Student: The target is a bacterial glycoside hydrolase, with this sequence: MHFPRVGLLDTSQRLAHGLAQFGHESGGFRYMEEIWGPTAAQRGYEGRKDLGNTQAGDGVRFKGRGPIQVTGRANYRTYGRAIGIDLERRPDLASVPSIGLMASCAYWSAHNLNSFADRDDVEGLTRAINGGLNGLADRKARLIAARTLLT

The starting minibinder is: MKFNDFEFFDYLEKNLNPNDPKYKPRALILLLAAYVQAYQEQKKYKESDEKIEKTKKTIEDLLDYAKTKAKPSSPEEAKAFKKMSEEFEKLN

Computed backbone of the complex, before any changes:
């Protein structure tokens, strides 16, 4: 078991951008341990073939967990393999903050986000993660805070 | 599943082991920074004493692990550990 090769950890600039985006997505990392309960949307994931939720109870079992809200049996398998932890067998482990952050690093790599960070392109990075610019001011503020903490 | 200190430290020893050739000190820096920022936010928003204390204990354990096990590969990495320790102490 090992931390995945994701490039995010290679420089303080990339790391600061990761902290900013993951921090925004997780309510300042406050929701890493406690916001990952079942919801009505999670029950609606039951039977979804595009999520790989083909077994009874999969909708709730593979609910969104971690800073980037890993959802669905197929995604738990993919990110679990990337981080060397069998998350398909043990989806509850994605709620452990360290494991959730490792899965977030795998997400970062799968979405090729390093180039945005290398260019200091907070807007491009936000669009790649969010689909739009929701929370851009907060993400920028978190980037400044992350740089202060790291440098 | 229930989280406990054994599983957390077993995870660290297997995934953040400084003697592993794949070890990246910035993985531990990422984890520590996330917890320090969570602690700052929890205090700012006056979350429960139980939640704040759990986060505080985890940061203390991470800092002790960093002090005794981490092998920073650059002055910047060593400085980041020191800065995070200092920021944590300001909150106490």
């Amino acid at each position: 078991m090992h931390f995945p090769r994701v490039g995010l950890l290679d420089t303080s600039q990339r790391l600061a951008h990761g902290l900013a985006q993951f921090g925004h997505e997780s309510g300042g990392f406050r929701y890493m341990e406690e916001i990952w309960g079942p919801t009505a949307a999670q029950r609606g994931y039951e039977g979804r073939k595009d999520l790989g939720n083909t077994q009874a109870g999969d909708g709730v079992r593979f609910k969104g967990r971690g800073p980037i809200q890993v959802t669905g049996r197929a995604n738990y398998r993919t990110y679990g393999r990337a981080i060397g932890i069998d998350l398909e067998r043990r989806p509850d482990l994605a709620s452990v903050p360290s494991i959730g952050l490792m899965a977030s690093c795998a997400y970062w790599s799968a979405h090729n986000l390093n180039s945005f960070a290398d260019r200091d392109d907070v807007e491009g990075l936000t669009r790649a993660i969010n689909g739009g610019l929701n929370g851009l001011a907060d993400r920028k503020a978190r980037l400044i805070a992350a740089r202060t903490l790291l440098t | 599943m229930k989280f406990n200190d054994f599983e957390f430290f077993d995870y660290l020893e297997k995934n953040l082991n400084p003697n592993d050739p794949k070890y990246k000190p910035r993985a531990l820096i990422l984890l520590l920074a996330a917890y320090v920022q969570a602690y700052q936010e929890q205090k700012k928003y006056k979350e429960s004493d139980e939640k704040i204390e759990k986060t505080k204990k985890t940061i203390e354990d991470l800092l002790d692990y960093a002090k005794t096990k981490a092998k920073p590969s650059s002055p910047e990495e060593a400085k980041a550990f020191k800065k995070m320790s200092e920021e944590f102490e300001k909150l106490n």

Where do they meet?

Tutor: Binder helix 2 lies across a greasy patch including target Leu9, Leu19, Phe29 and Leu101. Helix 1 sits by target Ser98, and helix 4 by target Leu149. Structures and binding changes alike come from computer prediction, not the lab. Each trial is compared with the parent, the best design so far.

Student: What does p.Ala34Glu + p.Ala80Val do?

Tutor: It scores far below the parent. Binder residue 34 keeps target Phe29 but loses Met32, Val80 still meets target Leu150, and the binder moves. Burying a carboxylate among hydrophobic residues may be costly, though neither swap is isolated.

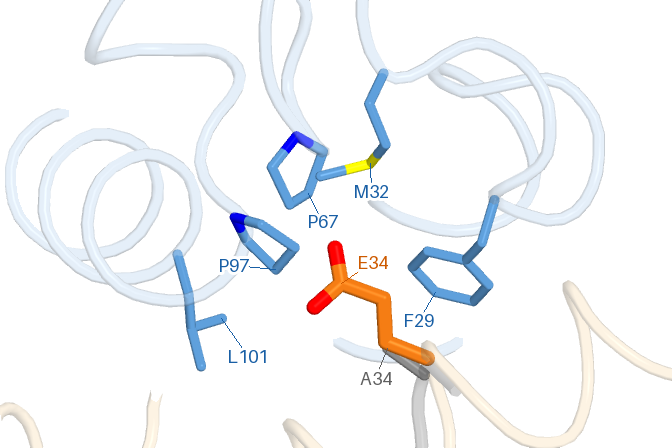
The p.Ala34Glu swap near target Phe29 and Met32, with the old side chain gray, the new one orange and target residues blue. Here and below, any dashes link polar atoms that lie close in one sampled model; the description keeps to bonds found in a majority of the models.

Student: And p.Phe3Met + p.Ala33Pro?

Tutor: That is predicted to be very harmful, leaving no reliable placement. Binder Phe3 only grazes target Val96 in the parent, while Ala33 rests against target Leu19. Proline lacks the backbone hydrogen a helix needs, so I suspect it disrupts helix 2.

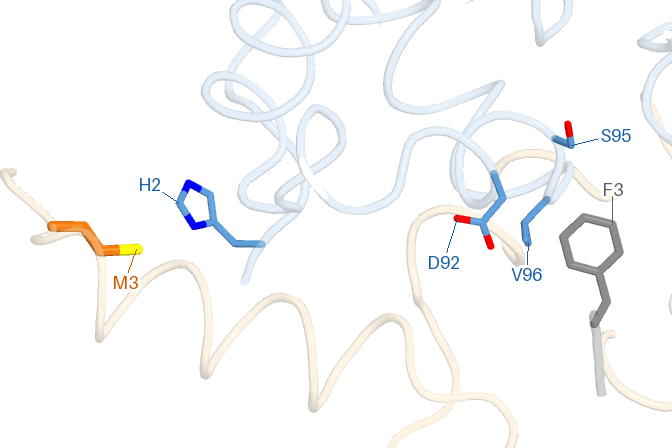
The p.Phe3Met swap near target Val96, with the variant laid onto the parent's pose.

Student: What about p.Ala34Leu + p.Tyr35Leu + p.Gln37Met + p.Lys83Ser?

Tutor: Together they are predicted to be harmless. Binder Leu34 reaches target Pro67 and Leu101, Met37 adds target Leu19 and Ala146, and Ser83 hydrogen-bonds to the target backbone. Leu35 gives up the tyrosine's hydrogen bond to target Glu33, so gains and losses may cancel.

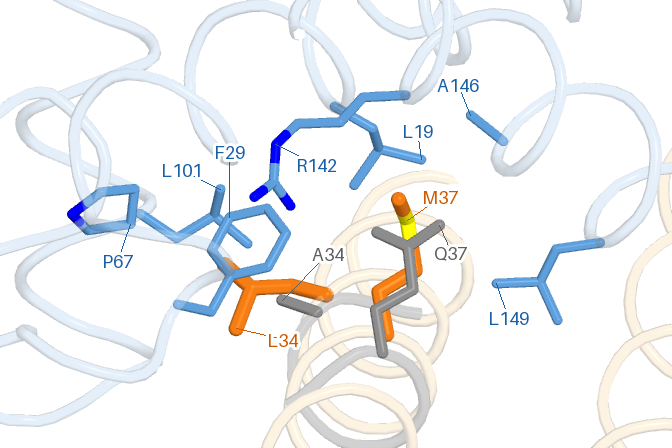
The p.Gln37Met and p.Ala34Leu swaps among target Leu19, Phe29 and Leu101.

Student: How does p.Asn15Lys + p.Glu41Asp fare?

Tutor: It scores level with the parent. Binder residue 15 loses only marginal contacts. The shorter Asp41 no longer touches target Arg30 but keeps the salt bridge to Arg142, suggesting either acid serves.

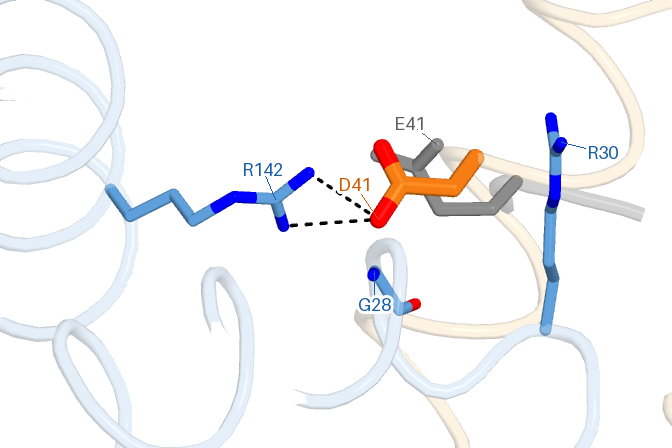
The p.Glu41Asp swap near target Arg30 and Arg142.

Student: Next is p.Met1His + p.Leu30Val + p.Ala34Phe + p.Tyr35Arg.

Tutor: The modelled interaction gets much weaker. Binder Phe34 gains neighbors, but Val30 loses target Leu15 and Leu19, His1 leaves target Arg90 and Leu93, and Arg35 drops the bond to target Glu33. Shortening the well-placed leucine is one plausible cause among several.

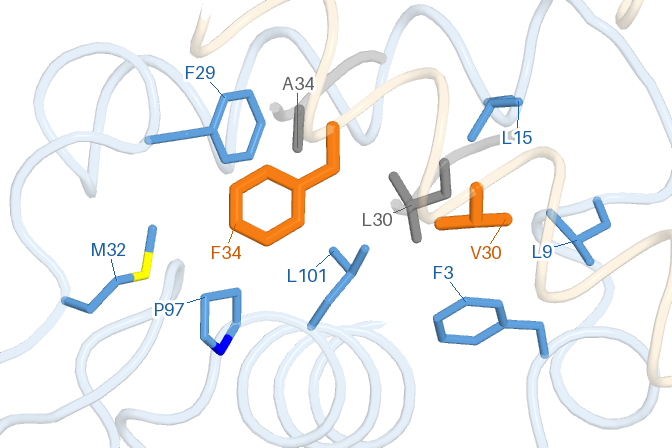
The p.Ala34Phe and p.Leu30Val swaps among target Leu9, Leu15 and Phe29.

Student: What happens with p.Lys24Phe + p.Glu47Asp?

Tutor: The pair is predicted to be helpful and makes the new parent. Binder Asp47 preserves the salt bridge to target Arg30, and binder Lys51 gains a hydrogen bond to that arginine's backbone. Residue 24 has no lasting target contact in either form, so the contacts explain little.

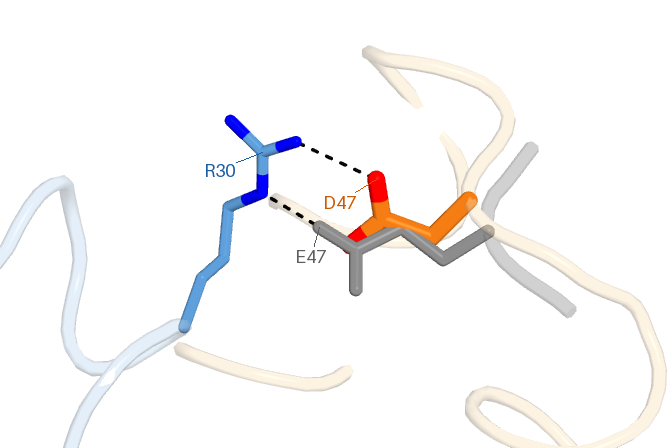
The p.Glu47Asp swap beside target Arg30.

Student: Then p.Tyr23Ser + p.Tyr35Leu + p.Glu41Asp + p.Lys51Ala?

Tutor: That is expected to reduce affinity. Binder Ser23 loses the ring's contacts with target Phe3 and Arg5. Leu35 and Ala51 give up bonds to target Glu33, Glu34 and Arg30, although Asp41 still pairs with target Arg142. The losses may add up.

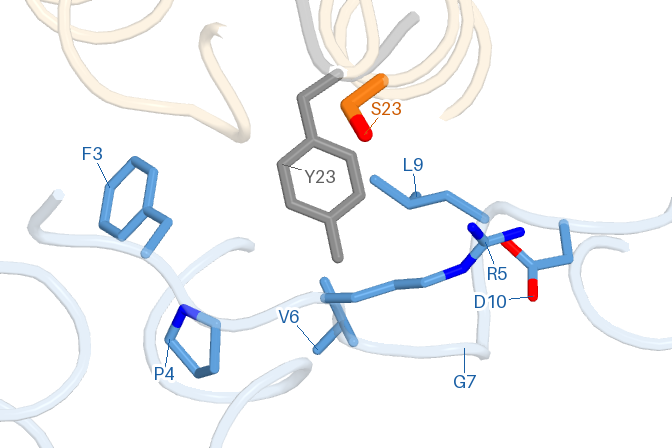
The p.Tyr23Ser swap near target Phe3, Arg5 and Leu9.

Student: And p.Tyr23Ser + p.Ala33Val?

Tutor: It scores below the parent. Binder Ser23 only brushes target Leu9. Val33 still meets target Leu19, but binder Leu30 and Gln37 lose target Leu9 and Leu149, respectively. The branched valine may push helix 2 outward, though the missing ring could also matter.

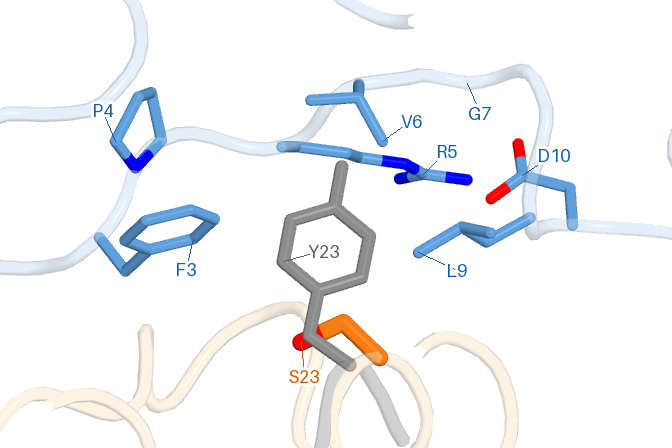
The p.Tyr23Ser swap beside target Phe3, Val6 and Leu9.

Student: What of p.Asp5Ser + p.Ala33Lys?

Tutor: It is strongly disfavored by the calculation, with no trustworthy binding arrangement. In the parent, binder Asp5 hydrogen-bonds to both the backbone and side chain of target Ser98. Those bonds are at risk, and a long, charged lysine probably fits poorly against target Leu19.

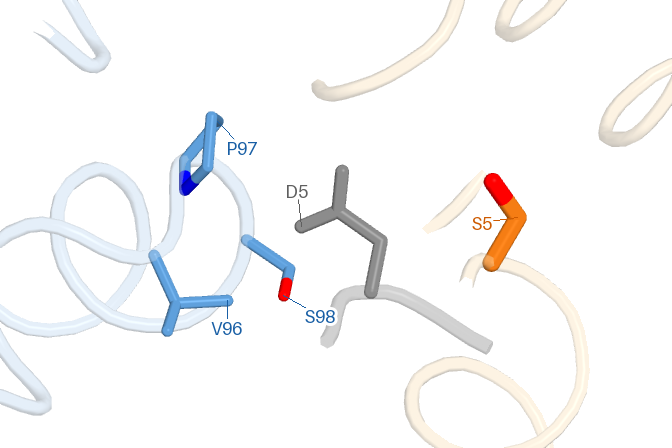
The p.Asp5Ser swap near target Ser98, with the variant laid onto the parent's pose.

Student: How about p.Asp47Trp + p.Lys83Gln?

Tutor: The modelled interaction is about unchanged. Binder Trp47 trades the salt bridge for packing against target Arg30 and Tyr31, while Gln83 hydrogen-bonds to the backbone of target Thr148. The bridge looks replaceable.

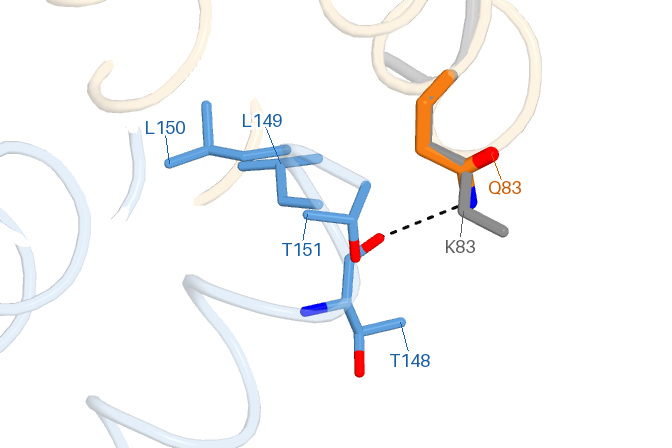
The p.Lys83Gln swap beside target Thr148, Leu149 and Thr151.

Student: And p.Tyr23Met + p.Asp47Ala?

Tutor: Those are predicted to be harmless. Binder Met23 keeps target Phe3 and picks up Val6 while losing Arg5 and Leu9. Ala47 has no stable target contact, suggesting the bridge to target Arg30 is dispensable.

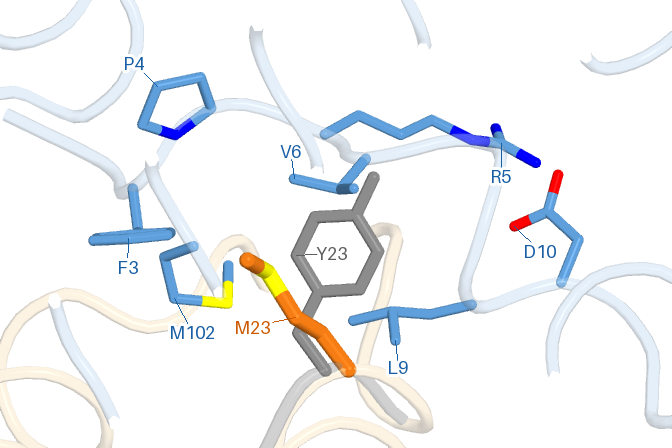
The p.Tyr23Met swap near target Phe3 and Val6.

Student: What does p.Ala27Arg + p.Gln42Arg do?

Tutor: It scores about the same. Binder Arg27 reaches target Phe3, and Arg42 bonds to target Glu33 and the backbone of Arg30. Meanwhile the binder's own Phe3 loses target Leu93 and Ile99, which may offset those gains.

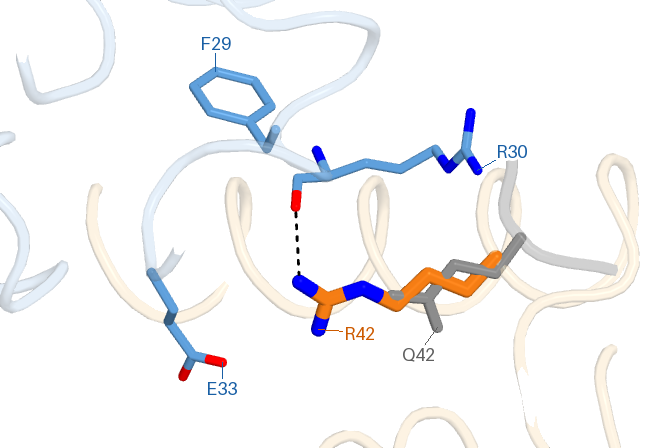
The p.Gln42Arg swap near target Arg30 and Glu33.

Student: Next comes p.Tyr23Lys + p.Arg26Glu + p.Leu31Ser + p.Ala33Arg.

Tutor: That is expected to reduce affinity sharply. Binder Lys23 and Glu26 find backbone hydrogen bonds, but Glu26 sits near the like-charged target Asp10. Ser31 loses target Pro97 and Leu101. Arg33 meets target Leu19 while binder Leu30 loses it, which may reflect crowding.

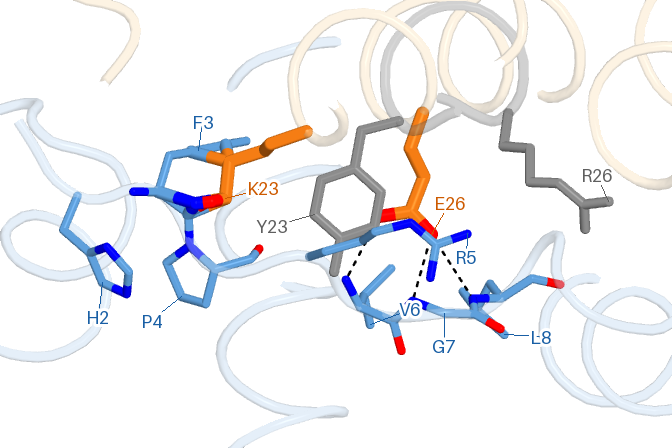
The p.Arg26Glu and p.Tyr23Lys swaps along target Phe3, Val6 and Leu8.

Student: And p.Phe9Asp + p.Ala33Gly + p.Gln37Met + p.Gln42Pro?

Tutor: The set is predicted to be harmless, although the binder settles differently. Binder Asp9 hydrogen-bonds to target Ser98 as Asp5 loses its backbone bond there. Pro42, like the glutamine, hardly meets target Arg30. Gly33 draws back from target Leu19 while Met37 reaches it, perhaps compensating.

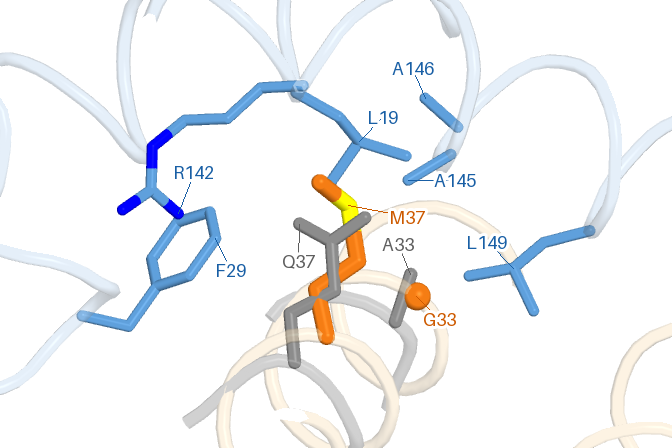
The p.Gln37Met and p.Ala33Gly swaps among target Leu19, Phe29 and Leu149.

Student: What about p.Gln37Met + p.Ala38Arg + p.Glu41Asp + p.Lys83Asn?

Tutor: The modelled interaction gets stronger, so this becomes the parent. Binder Met37 adds target Leu19, Arg142 and Ala146 to the glutamine's contacts, as suits a flexible hydrophobic chain. Arg38 hydrogen-bonds to the backbone of target Phe29, Asp41 keeps its bridge, and Asn83 stays on target Leu149. Met37 and Asp41 each appear in earlier neutral trials, so the gain may need Arg38 or the combination.

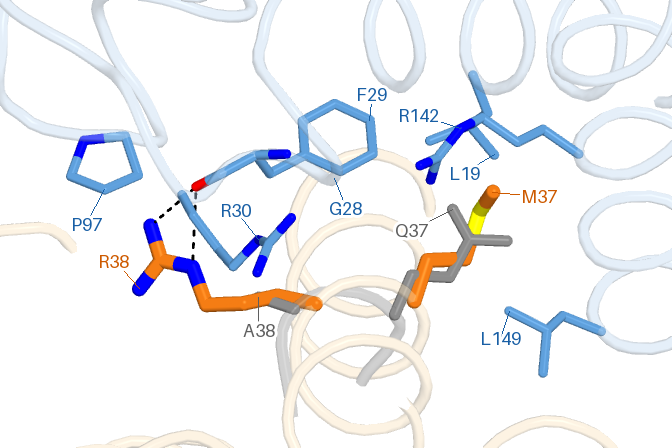
The p.Gln37Met and p.Ala38Arg swaps near target Leu19, Phe29 and Arg30.

Student: How does p.Asn19Glu + p.Tyr23Ser fare?

Tutor: It scores level with the parent. Binder residue 19 stays clear of the target, and Ser23 sheds target Phe3, Val6 and Met102. The ring seems optional on this parent, which casts more suspicion on serine's companion swaps in the earlier trials.

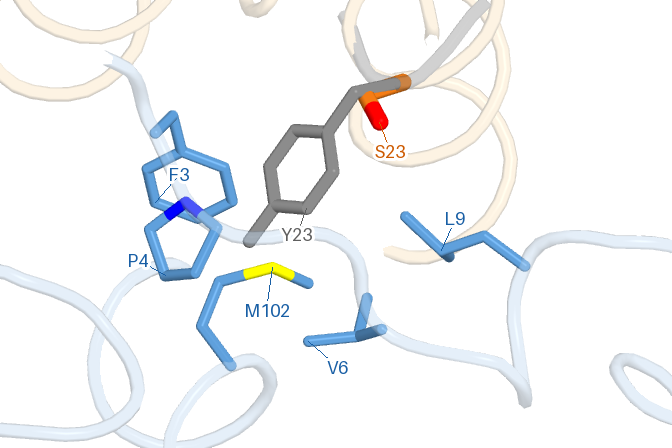
The p.Tyr23Ser swap near target Phe3, Val6 and Met102.

Student: And p.Met1Ser + p.Asn83Ser?

Tutor: Affinity is expected to stay about the same. Binder Ser1 lets go of target Leu93, while Ser83 exchanges contact with target Leu149 for a hydrogen bond to the backbone of Thr151. Both positions appear tolerant.

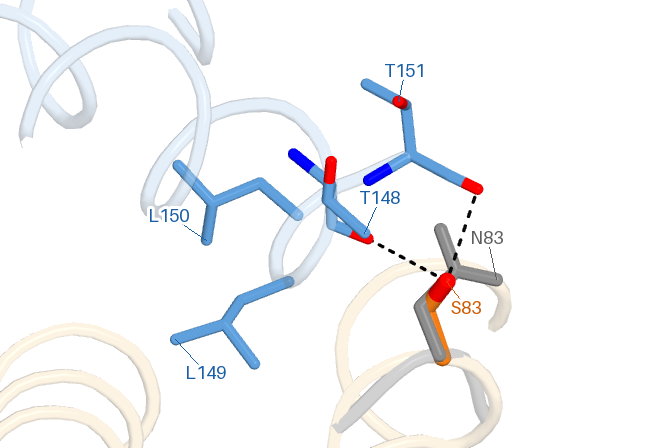
The p.Asn83Ser swap near target Leu149 and Thr151.

Student: What about p.Tyr11Phe + p.Lys22Tyr?

Tutor: The calculation is indifferent. Binder Phe11 keeps target Phe3 and Ile85 and adds Met1. Tyr22 replaces a like-charge approach to target Arg5 with a hydrogen bond, but nearby contacts with target His2 disappear, possibly cancelling the benefit.

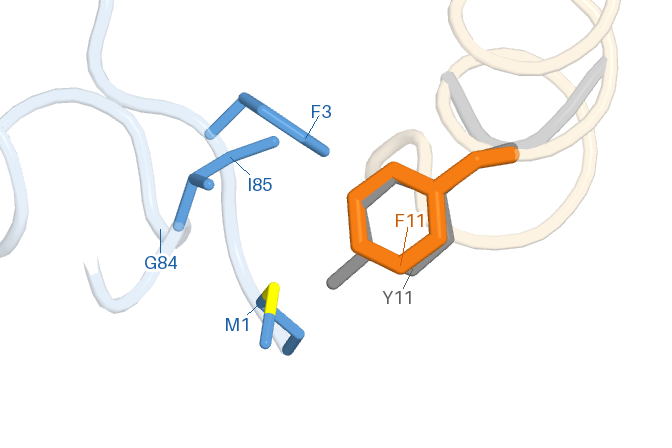
The p.Tyr11Phe swap among target Met1, Phe3 and Ile85.

Student: Which design comes out best?

Tutor: The one carrying p.Lys24Phe + p.Gln37Met + p.Ala38Arg + p.Glu41Asp + p.Glu47Asp + p.Lys83Asn. It scores above the start, with a confidently predicted interface: MKFNDFEFFDYLEKNLNPNDPKYFPRALILLLAAYVMRYQDQKKYKDSDEKIEKTKKTIEDLLDYAKTKAKPSSPEEAKAFKNMSEEFEKLN

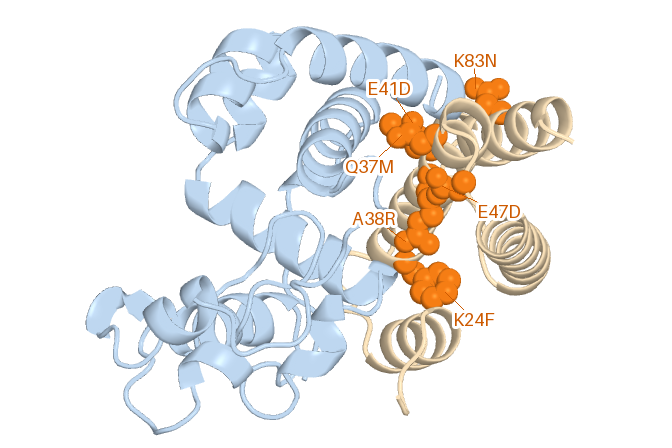
The final complex, with the target pale blue, the binder pale orange and side chains that differ from the start as orange spheres.

Student: So what does this target want from a binder?

Tutor: The predictions favor a hydrophobic face on helix 2, with binder Leu30, Leu31 and Met37 covering target Leu9, Leu19, Phe29, Leu101 and Leu149. Binder position 33 seems to need a small side chain: alanine or glycine is tolerated, while every variant with proline, valine, lysine or arginine there scores lower. Position 34 accepts alanine or leucine.

Around that core, the favored design has polar anchors: binder Asp5 at target Ser98, Arg26 at the backbone of target Leu9 and Asp10, Arg38 at the backbone of target Phe29, and an acid at 41 facing target Arg142. Binder positions 1, 42, 47 and 83 are forgiving.

Since the swaps come in groups, the warnings are inferences. The predictions argue against crowding position 33, putting glutamate or phenylalanine at 34, shrinking Leu30 or Leu31, and placing an acid beside target Asp10.